# Sequence Changes in an Antibody Fv against the TrpR-like Protein YerC/YecD

The target is the TrpR-like protein YerC/YecD from Candidatus Beckwithbacteria.

Target sequence: MQISKLKLQKDIANKMFNTFFQTIADLNNPKDVKQFFGDFLTPVEQTTLAKRLMIAYLLEEEQSYKYIKSNLKVSSATIASVDKMMSNGSQGFTLALKKIDADQWADKTAKKVSKLINNIVGK

Starting antibody Fv, heavy-chain and light-chain variable domains: VH: QVQLQQPGTDLVKPGASVKLSCKASGYDFTAYADHWVKQRPGQGLEWIGNIFPRTGKINQNEKFKNKATLTVDKSSSTAYMHLSSLTSEDSAVYYCAINKYDHDYWGQGTTLTVSS VL: DIVMTQSQKFMSTSVGDRVSVTCKASQNVYSAVAWYQQKPGQSPKALIYSATNRASGVPDRFTGSGSGTDFTLTISDVQSEDLTEYFCEQKYDHPRTFGGGTKLEIK

In silico complex, binder last:
Amino acid sequence: MQISKLKLQKDIANKMFNTFFQTIADLNNPKDVKQFFGDFLTPVEQTTLAKRLMIAYLLEEEQSYKYIKSNLKVSSATIASVDKMMSNGSQGFTLALKKIDADQWADKTAKKVSKLINNIVGK
Amino acid sequence: QVQLQQPGTDLVKPGASVKLSCKASGYDFTAYADHWVKQRPGQGLEWIGNIFPRTGKINQNEKFKNKATLTVDKSSSTAYMHLSSLTSEDSAVYYCAINKYDHDYWGQGTTLTVSS
Amino acid sequence: DIVMTQSQKFMSTSVGDRVSVTCKASQNVYSAVAWYQQKPGQSPKALIYSATNRASGVPDRFTGSGSGTDFTLTISDVQSEDLTEYFCEQKYDHPRTFGGGTKLEIK
């Protein structure tokens, strides 16, 4: 009856989400993930998700909203939205952000500094 | 239980240096930036800067660039602030703090007195 | 640096009253404002983050409002333990800056 119909819809919904999560987990390298998300998501969706991840990373380091806004070209409202997401549920963010290698960001900063030094010395 | 332990007082002479400590416990030390705040009567609260233990990233108030040096020791879960060339203007209570998104934790503060 | 101005250094109130502490930023800080309570001899305690969100464990009588440059901490049904000092802080730009504080006193 209605309870049985709702249970089947719930069971289908659970299988749908579990399949989605498992499919993402099985794409176990950046090349396959990039190819799938490149086909599966619109360019706007890809940019939104990538920016949301970087906003969360910079917020965890407690960079200023102004710094995040100017470097990622996002609104203060977008930054505040991610900040609120992190305050409502932190475990998923902590899990993912711990995997982001600080050396990637250090390398980018070092490359910027190297470029500036080369310009000063006269190339 | 989250705790930030600071020594209660320190008395130093002008021109000396001091290293203030902030020992963390009850949470993942590497997950939150450690902030340092100066409080003098009549001057209110001043943010000195923060250091993120996982990456070593420092954000610092330019006012304190040549006064304070922030470091962490991940093995002891301790944040440090080194203050150099002390003057009477450095006499204050110094707090360490972490800001979790929906609440914060502060140490009890170290009262630093710079007197001849 | 962004200046946070709490124009009233002292405010008189009575237990049971409603009181509003104000804070004005020298430029748009959007909603990147926190409110702190500090009792004598104690460290600050966060009450409000992101201008309007009550911190964990903070009583319902504390509410934050405002955005942009004008921010308010409202205490309804003031209790005797609320007769202490309150600070605003902006987190929009570095350096983070605090208001000068507002002390609530018994009327």
């Amino acid at each position: 009856m209605q309870i049985s119909k709702l249970k089947l819809q719930k069971d289908i919904a659970n299988k749908m989400f579990n399949t989605f999560f498992q499919t993402i987990a099985d794409l176990n390298n950046p090349k396959d993930v990039k190819q799938f998300f490149g086909d599966f998501l619109t360019p706007v969706e890809q940019t939104t998700l990538a920016k949301r991840l970087m906003i969360a990373y910079l917020l965890e380091e407690e960079q200023s909203y102004k710094y995040i806004k100017s470097n990622l070209k996002v609104s203060s409202a977008t930054i505040a939205s991610v900040d609120k997401m992190m305050s409502n549920g932190s475990q998923g963010f902590t899990l993912a952000l711990k995997k982001i290698d600080a050396d990637q960001w250090a390398d980018k900063t070092a490359k910027k500094v190297s470029k500036l030094i080369n310009n000063i010395v006269g190339k | 239980q989250v705790q930030l332990q600071q020594p209660g007082t320190d008395l130093v002479k002008p021109g000396a240096s001091v290293k203030l400590s902030c020992k963390a416990s009850g949470y993942d030390f590497t997950a939150y930036a450690d902030h340092w705040v100066k409080q003098r009567p009549g001057q209110g609260l001043e943010w000195i800067g923060n250091i993120f233990p996982r990456t070593g990233k420092i954000n610092q108030n330019e006012k304190f660039k040549n006064k304070a040096t922030l470091t962490v020791d991940k093995s002891s879960s301790t944040a440090y602030m080194h203050l150099s060339s002390l003057t009477s203007e450095d006499s204050a209570v110094y707090y360490c703090a972490i800001n979790k998104y929906d609440h914060d934790y502060w140490g009890q503060g170290t009262t630093l007195t710079v007197s001849s | 640096d962004i200046v946070m101005t709490q124009s009233q250094k002292f405010m008189s109130t009575s237990v049971g009253d409603r009181v509003s502490v104000t804070c004005k930023a020298s430029q748009n800080v959007y909603s990147a404002v926190a409110w702190y309570q500090q009792k004598p001899g104690q460290s600050p305690k966060a009450l409000i983050y992101s201008a309007t969100n009550r911190a964990s464990g903070v009583p319902d009588r504390f509410t934050g409002s405002g955005s942009g440059t004008d921010f308010t901490l409202t205490i309804s049904d003031v209790q005797s333990e609320d007769l202490t000092e309150y600070f605003c802080e902006q987190k929009y730009d570095h350096p983070r800056t605090f208001g000068g504080g507002t002390k609530l006193e018994i009327k």

Every structure and every outcome below is computed by a structure prediction model, and none has been tested at the bench. Residues are numbered sequentially along each chain.

## Heavy-chain A33V/K100R

The first design changes two heavy-chain residues of the starting antibody. Ala33, in CDR-H1, packs against target Glu62, while Lys100, in CDR-H3, has no steady contact with the target. The A33V/K100R pair is predicted to be helpful, and it becomes the best design so far. In the model, Val33 reaches both Glu61 and Glu62, and the Arg100 side chain packs on Leu59 and hydrogen-bonds to its backbone. Nearby, heavy-chain Tyr101 gains hydrogen bonds to Asp83, although heavy-chain Arg54 and light-chain His94 each lose one to the target backbone. The larger side chains probably cover more of the target, but the two mutations are not separated.

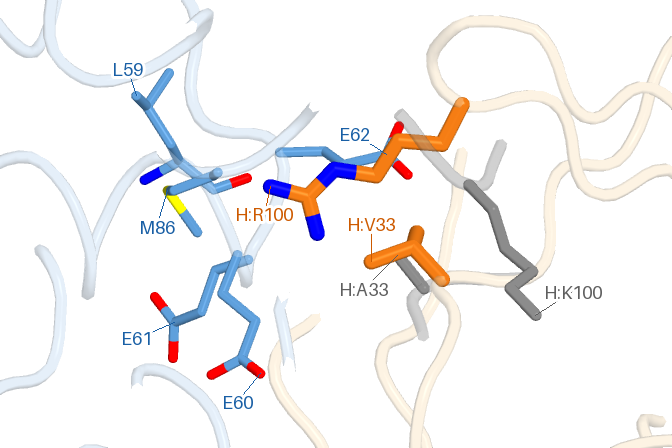
Close-up of heavy-chain A33V and K100R near target Leu59, Glu60, Glu61, Glu62 and Met86, with the old side chains in gray, the new ones in orange and the target's residues in blue. In every panel, a dashed line is a polar contact in that particular model; only those that persist from model to model count as bonds in the text.

## Heavy-chain R100K/Y101M

The next design alters two neighbours in CDR-H3. Arg100 contacts Leu59 as just described. Tyr101 hydrogen-bonds to both the side chain and the backbone of Asp83 and packs on Asp83, Met86 and Ser87. With R100K/Y101M, predicted binding is essentially unchanged, so the best design so far stays as it is. Lys100 keeps the hydrogen bond to the Leu59 backbone and adds a salt bridge with Asp83. Met101 packs on Asp83, Lys84 and Ser87 but makes no hydrogen bond. The new charge pairing may offset the lost polar contacts.

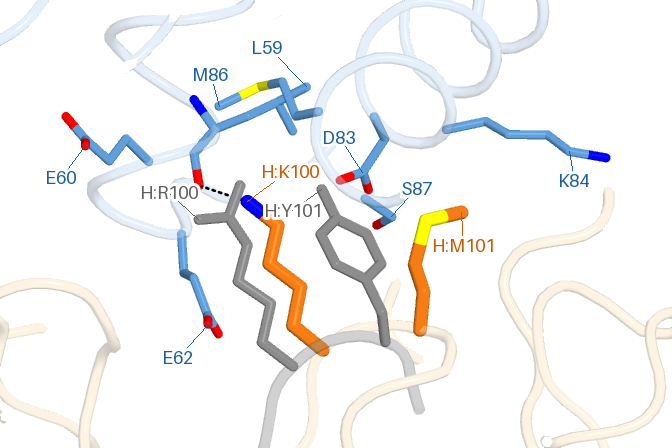
Close-up of heavy-chain R100K and Y101M near target Leu59, Glu60, Glu62, Asp83, Lys84, Met86 and Ser87.

## Light-chain Y30W/Y92R

Attention moves to the light-chain. Tyr30, in CDR-L1, hydrogen-bonds to target Lys69 and packs on Ser76. Tyr92, in CDR-L3, packs on Tyr65 and Lys66 and is joined to them through backbone-to-backbone hydrogen bonding. The Y30W/Y92R design is predicted to be about as good as the best design so far, which is kept. Trp30 packs on Tyr65, Ser76, Ala77 and Ala80. Arg92 retains the backbone link to Tyr65 and hydrogen-bonds to Ser76, but its contacts with Lys66 disappear, as does the packing of light-chain Asp93 on that lysine. The broad aromatic surface of tryptophan plausibly compensates for what is lost around Lys66.

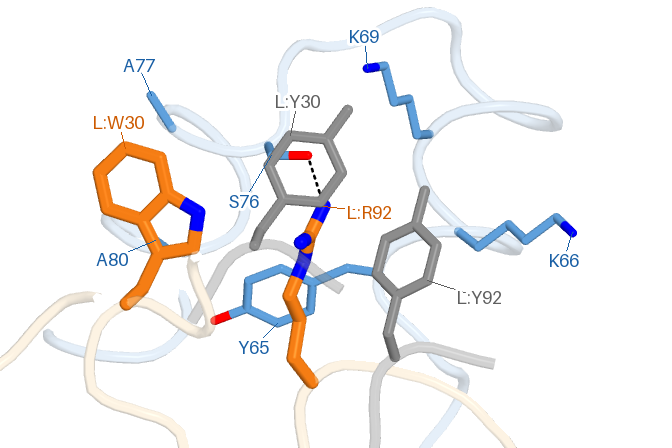
Close-up of light-chain Y30W and Y92R near target Tyr65, Lys66, Lys69, Ser76, Ala77 and Ala80.

## Light-chain Y92E/D93R

This design changes Tyr92 again, together with its neighbour Asp93. In the best design so far, Tyr92 holds Tyr65 and Lys66 as before, and Asp93 packs on Lys66 and forms a salt bridge with it. Y92E/D93R is predicted to be severely harmful, and it is not carried forward. The model no longer places the antibody reliably, so no new contacts can be read. One likely contributor is D93R, which puts a positive charge where a negative one had faced Lys66, though the pair leaves the share of each mutation open.

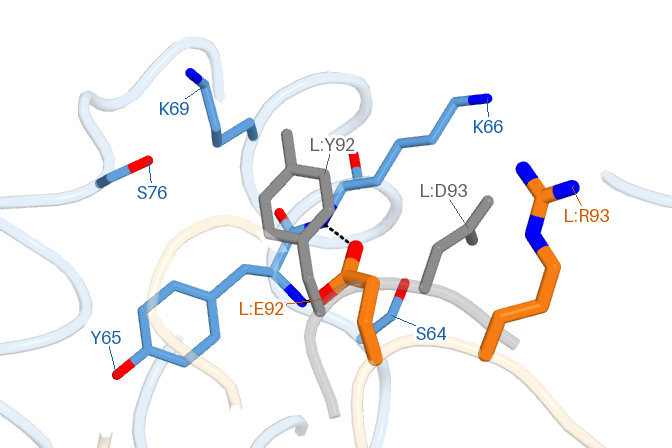
Close-up of light-chain Y92E and D93R near target Ser64, Tyr65, Lys66, Lys69 and Ser76.

## Heavy-chain V33Y with light-chain H94N

Here one mutation falls in each chain. Heavy-chain Val33 packs on Glu61 and Glu62, and light-chain His94, in CDR-L3, packs on Gln63 and Ser64. The V33Y/H94N design is predicted to bind far more weakly, and the best design so far is retained. Again the model gives no dependable placement, so the contacts cannot explain the loss. Tyrosine is much bulkier than valine and may not fit at position 33, but H94N could also be responsible.

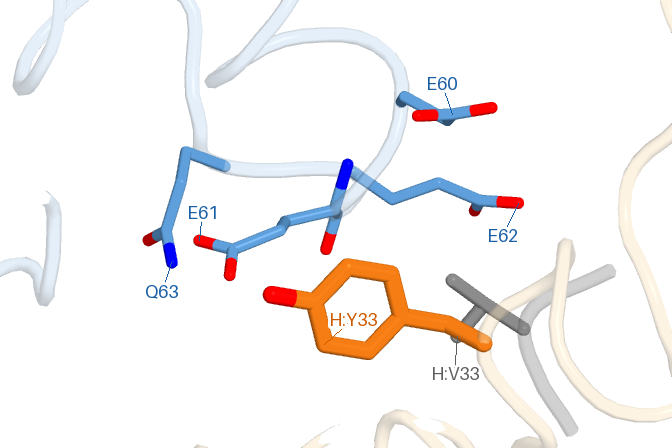
Close-up of heavy-chain V33Y near target Glu60, Glu61, Glu62 and Gln63, with the variant laid onto the earlier design's pose.

## Heavy-chain K57Q

A single mutation follows in CDR-H2, where Lys57 packs on target Glu61. Replacing it with glutamine leaves predicted binding much the same, and the best design so far does not change. Gln57 still packs on Glu61. Elsewhere, heavy-chain Tyr101 loses its hydrogen bond to the backbone of Asp83. No salt bridge to Glu61 is modelled with the lysine, which may be why its charge can be given up at little cost.

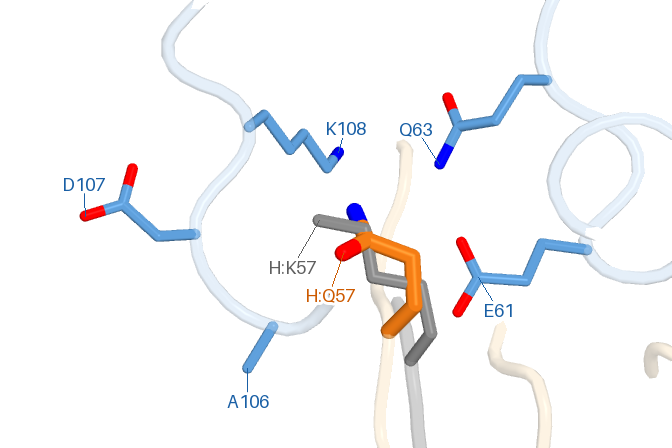
Close-up of heavy-chain K57Q near target Glu61, Gln63, Ala106, Asp107 and Lys108.

## Heavy-chain Y101H

This design changes only Tyr101, which hydrogen-bonds to the side chain and backbone of Asp83 and packs on Asp83, Met86 and Ser87. With histidine in its place, the modelled interaction gets stronger, and Y101H joins the best design so far. His101 keeps both hydrogen bonds and the packing on Met86 and Ser87, but not the packing on Asp83, and heavy-chain Arg100 loses its hydrogen bond to the Leu59 backbone. Counted as contacts, this is no gain, so the listed interactions do not explain the improvement. Histidine can carry a positive charge, which might suit a site beside Asp83.

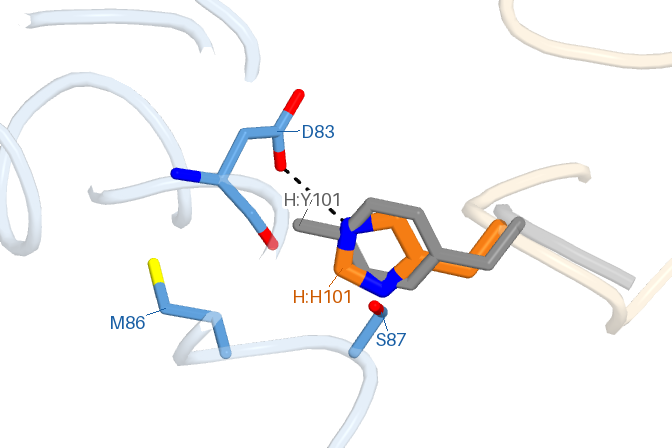
Close-up of heavy-chain Y101H near target Asp83, Met86 and Ser87.

## Light-chain A32V/A55L

Two light-chain alanines change next: Ala32 in CDR-L1 and Ala55 in CDR-L2. Neither has a steady target contact in the best design so far. A32V/A55L brings a further predicted gain and is carried forward. Val32 now packs on target Tyr65, whereas Leu55 still touches nothing steadily. In the heavy-chain, Asn59 gains a hydrogen bond to Gln63 and His101 packs on Asp83. The added bulk of valine against an aromatic ring is the more visible explanation, although the contribution of A55L is not isolated.

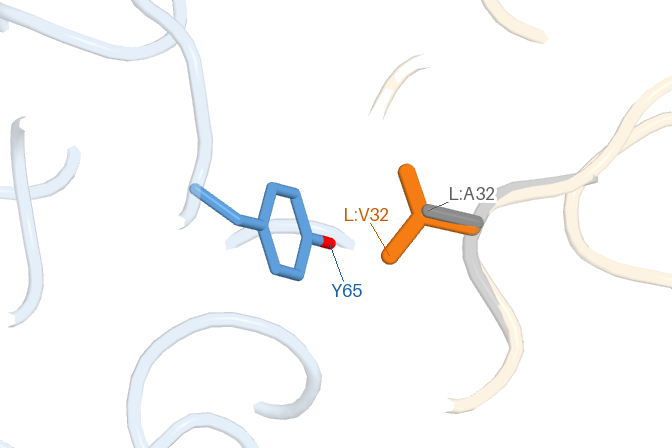
Close-up of light-chain A32V near target Tyr65.

## Heavy-chain R100Q/H101T

Both CDR-H3 positions change together once more. In the best design so far, Arg100 packs on Glu62 and forms a salt bridge with Asp83, while His101 hydrogen-bonds to Asp83 and packs on Asp83, Met86 and Ser87. The R100Q/H101T design is predicted to be strongly harmful and is set aside. Gln100 has no steady contact, and Thr101 packs only on Ser87. Every modelled contact from these two positions to Asp83 is gone, and losing that charge pairing is a likely part of the cause.

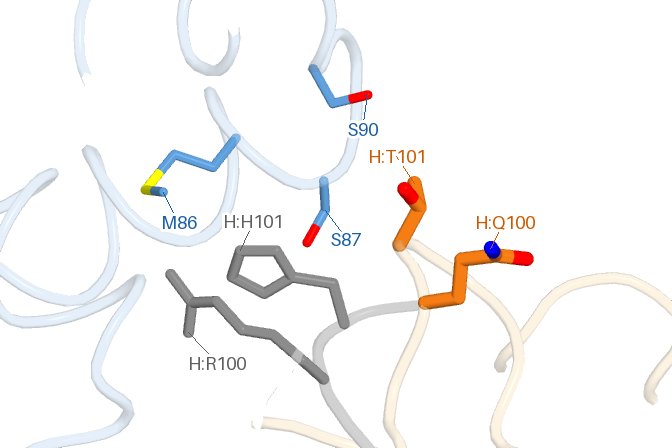
Close-up of heavy-chain R100Q and H101T near target Met86, Ser87 and Ser90, with the old binder laid onto the new pose.

## Heavy-chain F52L/T55S

In CDR-H2, Phe52 packs on target Glu60 and Glu61, and Thr55 makes only marginal contact with Tyr57 and Glu61. Changing them to leucine and serine gives a predicted loss, so the best design so far stands. Leu52 packs on Glu61 alone, and Ser55 grazes the same residue. Light-chain His94 gains a hydrogen bond to the Glu62 backbone, which evidently does not make up the difference. Leucine is smaller than phenylalanine and lacks its ring, so reduced coverage of the two glutamates is a reasonable inference.

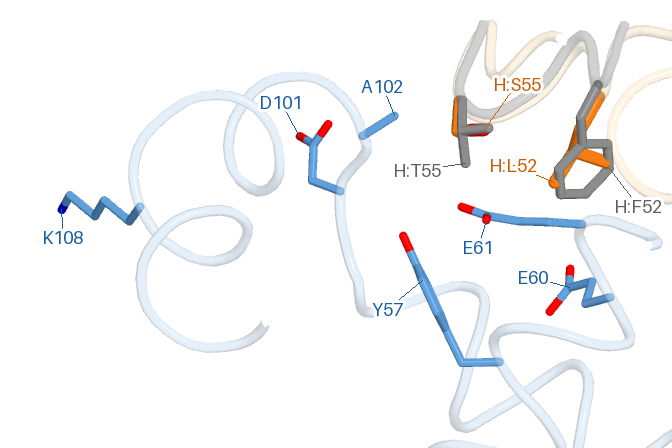
Close-up of heavy-chain F52L and T55S near target Tyr57, Glu60, Glu61, Asp101, Ala102 and Lys108.

## Heavy-chain T55S with light-chain Y49W

T55S returns with a different partner, light-chain Y49W. Thr55 has the marginal contacts already noted, and Tyr49, a framework residue, only brushes Ser87. Predicted binding is unchanged overall, and the best design so far is kept. Ser55 hydrogen-bonds to Glu61, Trp49 packs on Lys84 and Ser87, and light-chain Asn53 hydrogen-bonds to Lys84. Against this, heavy-chain Asn59 loses its hydrogen bond to Gln63, and His101 its packing on Asp83. These gains and losses may simply balance.

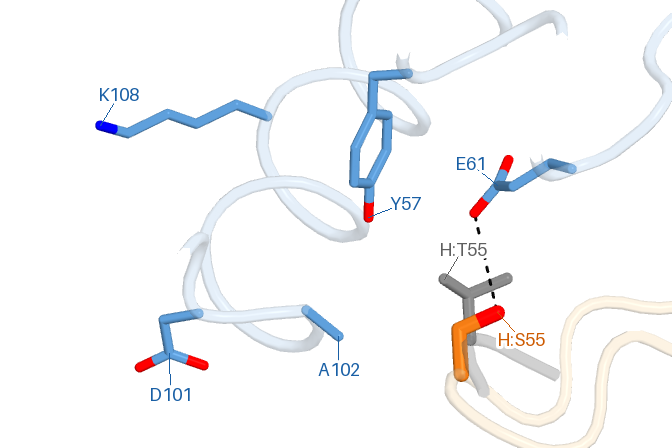
Close-up of heavy-chain T55S near target Tyr57, Glu61, Asp101, Ala102 and Lys108.

## Heavy-chain V33I/F52L

F52L also reappears, now beside V33I. Val33 packs on Glu61 and Glu62, and Phe52 on Glu60 and Glu61. The modelled interaction becomes far weaker, and neither mutation is adopted. Ile33 packs only on Glu62 and Leu52 only on Glu61. Heavy-chain His35 and Asn59 lose their hydrogen bonds to Glu62 and Gln63, and Arg100 no longer packs on Glu62. Weaker coverage of the glutamates fits the result, but the pair does not show which mutation matters more.

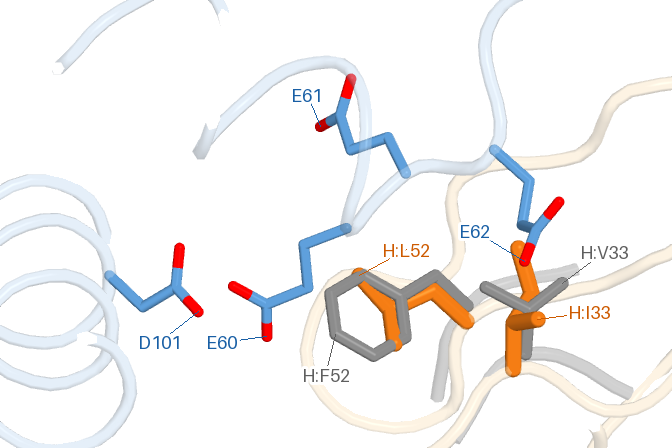
Close-up of heavy-chain V33I and F52L near target Glu60, Glu61, Glu62 and Asp101.

## Heavy-chain R54Y with light-chain H94Y

Heavy-chain Arg54, in CDR-H2, forms a salt bridge with target Glu60 and packs on Lys98. Light-chain His94 packs on Gln63 and Ser64. The R54Y/H94Y design is predicted to bind more weakly than the best design so far, which remains in place. Tyr54 hydrogen-bonds to the backbone of Lys98, and Tyr94 hydrogen-bonds to the backbone of Glu62 while packing on Ser64. Heavy-chain Asn59 loses its hydrogen bond to Gln63. Tyrosine cannot replace arginine's charge opposite Glu60, which probably contributes to the loss.

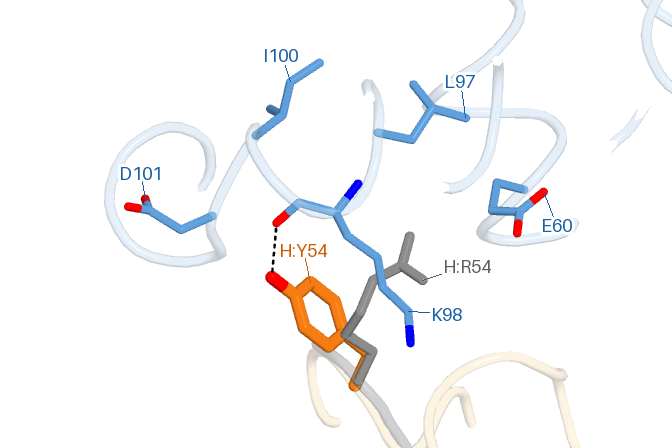
Close-up of heavy-chain R54Y near target Glu60, Leu97, Lys98, Ile100 and Asp101.

## Heavy-chain R100S with light-chain D93S

This design changes one charged residue in each chain. Heavy-chain Arg100 packs on Glu62 and pairs with Asp83, and light-chain Asp93 packs on Lys66 and pairs with it. R100S/D93S is predicted to be very harmful, and the best design so far is unaltered. Ser100 makes no steady contact, and Ser93 still packs on Lys66 but without a salt bridge. Light-chain Tyr30 adds packing on Lys69, while heavy-chain Asn59 loses its hydrogen bond to Gln63. Serine is short and uncharged, so the loss of both salt bridges is the likeliest explanation.

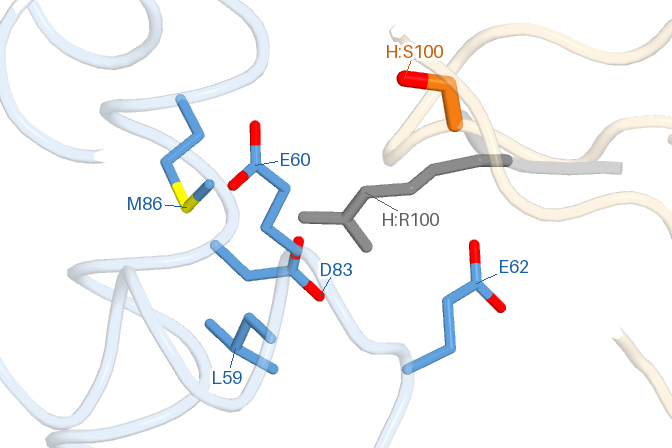
Close-up of heavy-chain R100S near target Leu59, Glu60, Glu62, Asp83 and Met86.

## The best design overall

The best design overall combines heavy-chain A33V, K100R and Y101H with light-chain A32V and A55L. It is predicted to bind much more tightly than the starting antibody.

Final design, heavy-chain and light-chain variable domains: VH: QVQLQQPGTDLVKPGASVKLSCKASGYDFTAYVDHWVKQRPGQGLEWIGNIFPRTGKINQNEKFKNKATLTVDKSSSTAYMHLSSLTSEDSAVYYCAINRHDHDYWGQGTTLTVSS VL: DIVMTQSQKFMSTSVGDRVSVTCKASQNVYSVVAWYQQKPGQSPKALIYSATNRLSGVPDRFTGSGSGTDFTLTISDVQSEDLTEYFCEQKYDHPRTFGGGTKLEIK

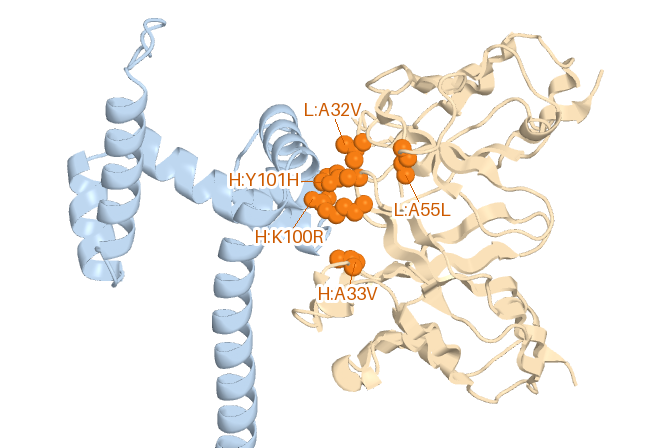
The whole final complex, with the target in pale blue, the binder in pale orange and the side chains that differ from the start shown as orange spheres.

## What this target wants from a binder

The predictions favor a binder that matches the target's charges. Glu60, Glu62 and Asp83 call for positive side chains: heavy-chain Arg54 pairs with Glu60, heavy-chain Arg100 with Asp83, and light-chain Arg96, never varied here, with Glu62. At heavy-chain position 100, lysine appears tolerable alongside Y101M, whereas glutamine and serine occur only in strongly harmful pairs. Lys66 calls for the opposite charge, supplied by light-chain Asp93. Both replacements there, arginine and serine, accompany large predicted losses, though always with a second mutation.

Between the charges, the fit matters. Heavy-chain position 33 appears to favor valine: it arrives in a helpful pair, while tyrosine and isoleucine appear in very harmful ones. Heavy-chain Phe52 is best kept, since leucine is present in two losing designs. Histidine at heavy-chain position 101 has the clearest support, because that mutation was modelled alone. Light-chain Val32 offers useful packing on Tyr65, with the doubt that A55L came with it.

Other positions are more forgiving. Heavy-chain Lys57 can become glutamine, and heavy-chain T55S and light-chain Y49W are harmless together. Light-chain Tyr30 and Tyr92 accept tryptophan and arginine as a pair, but glutamate at 92 is a risk. Light-chain His94 is safest left alone, as both of its replacements sit in losing designs. Above all, the predictions advise against removing or reversing the charges that face Asp83, Glu60 and Lys66.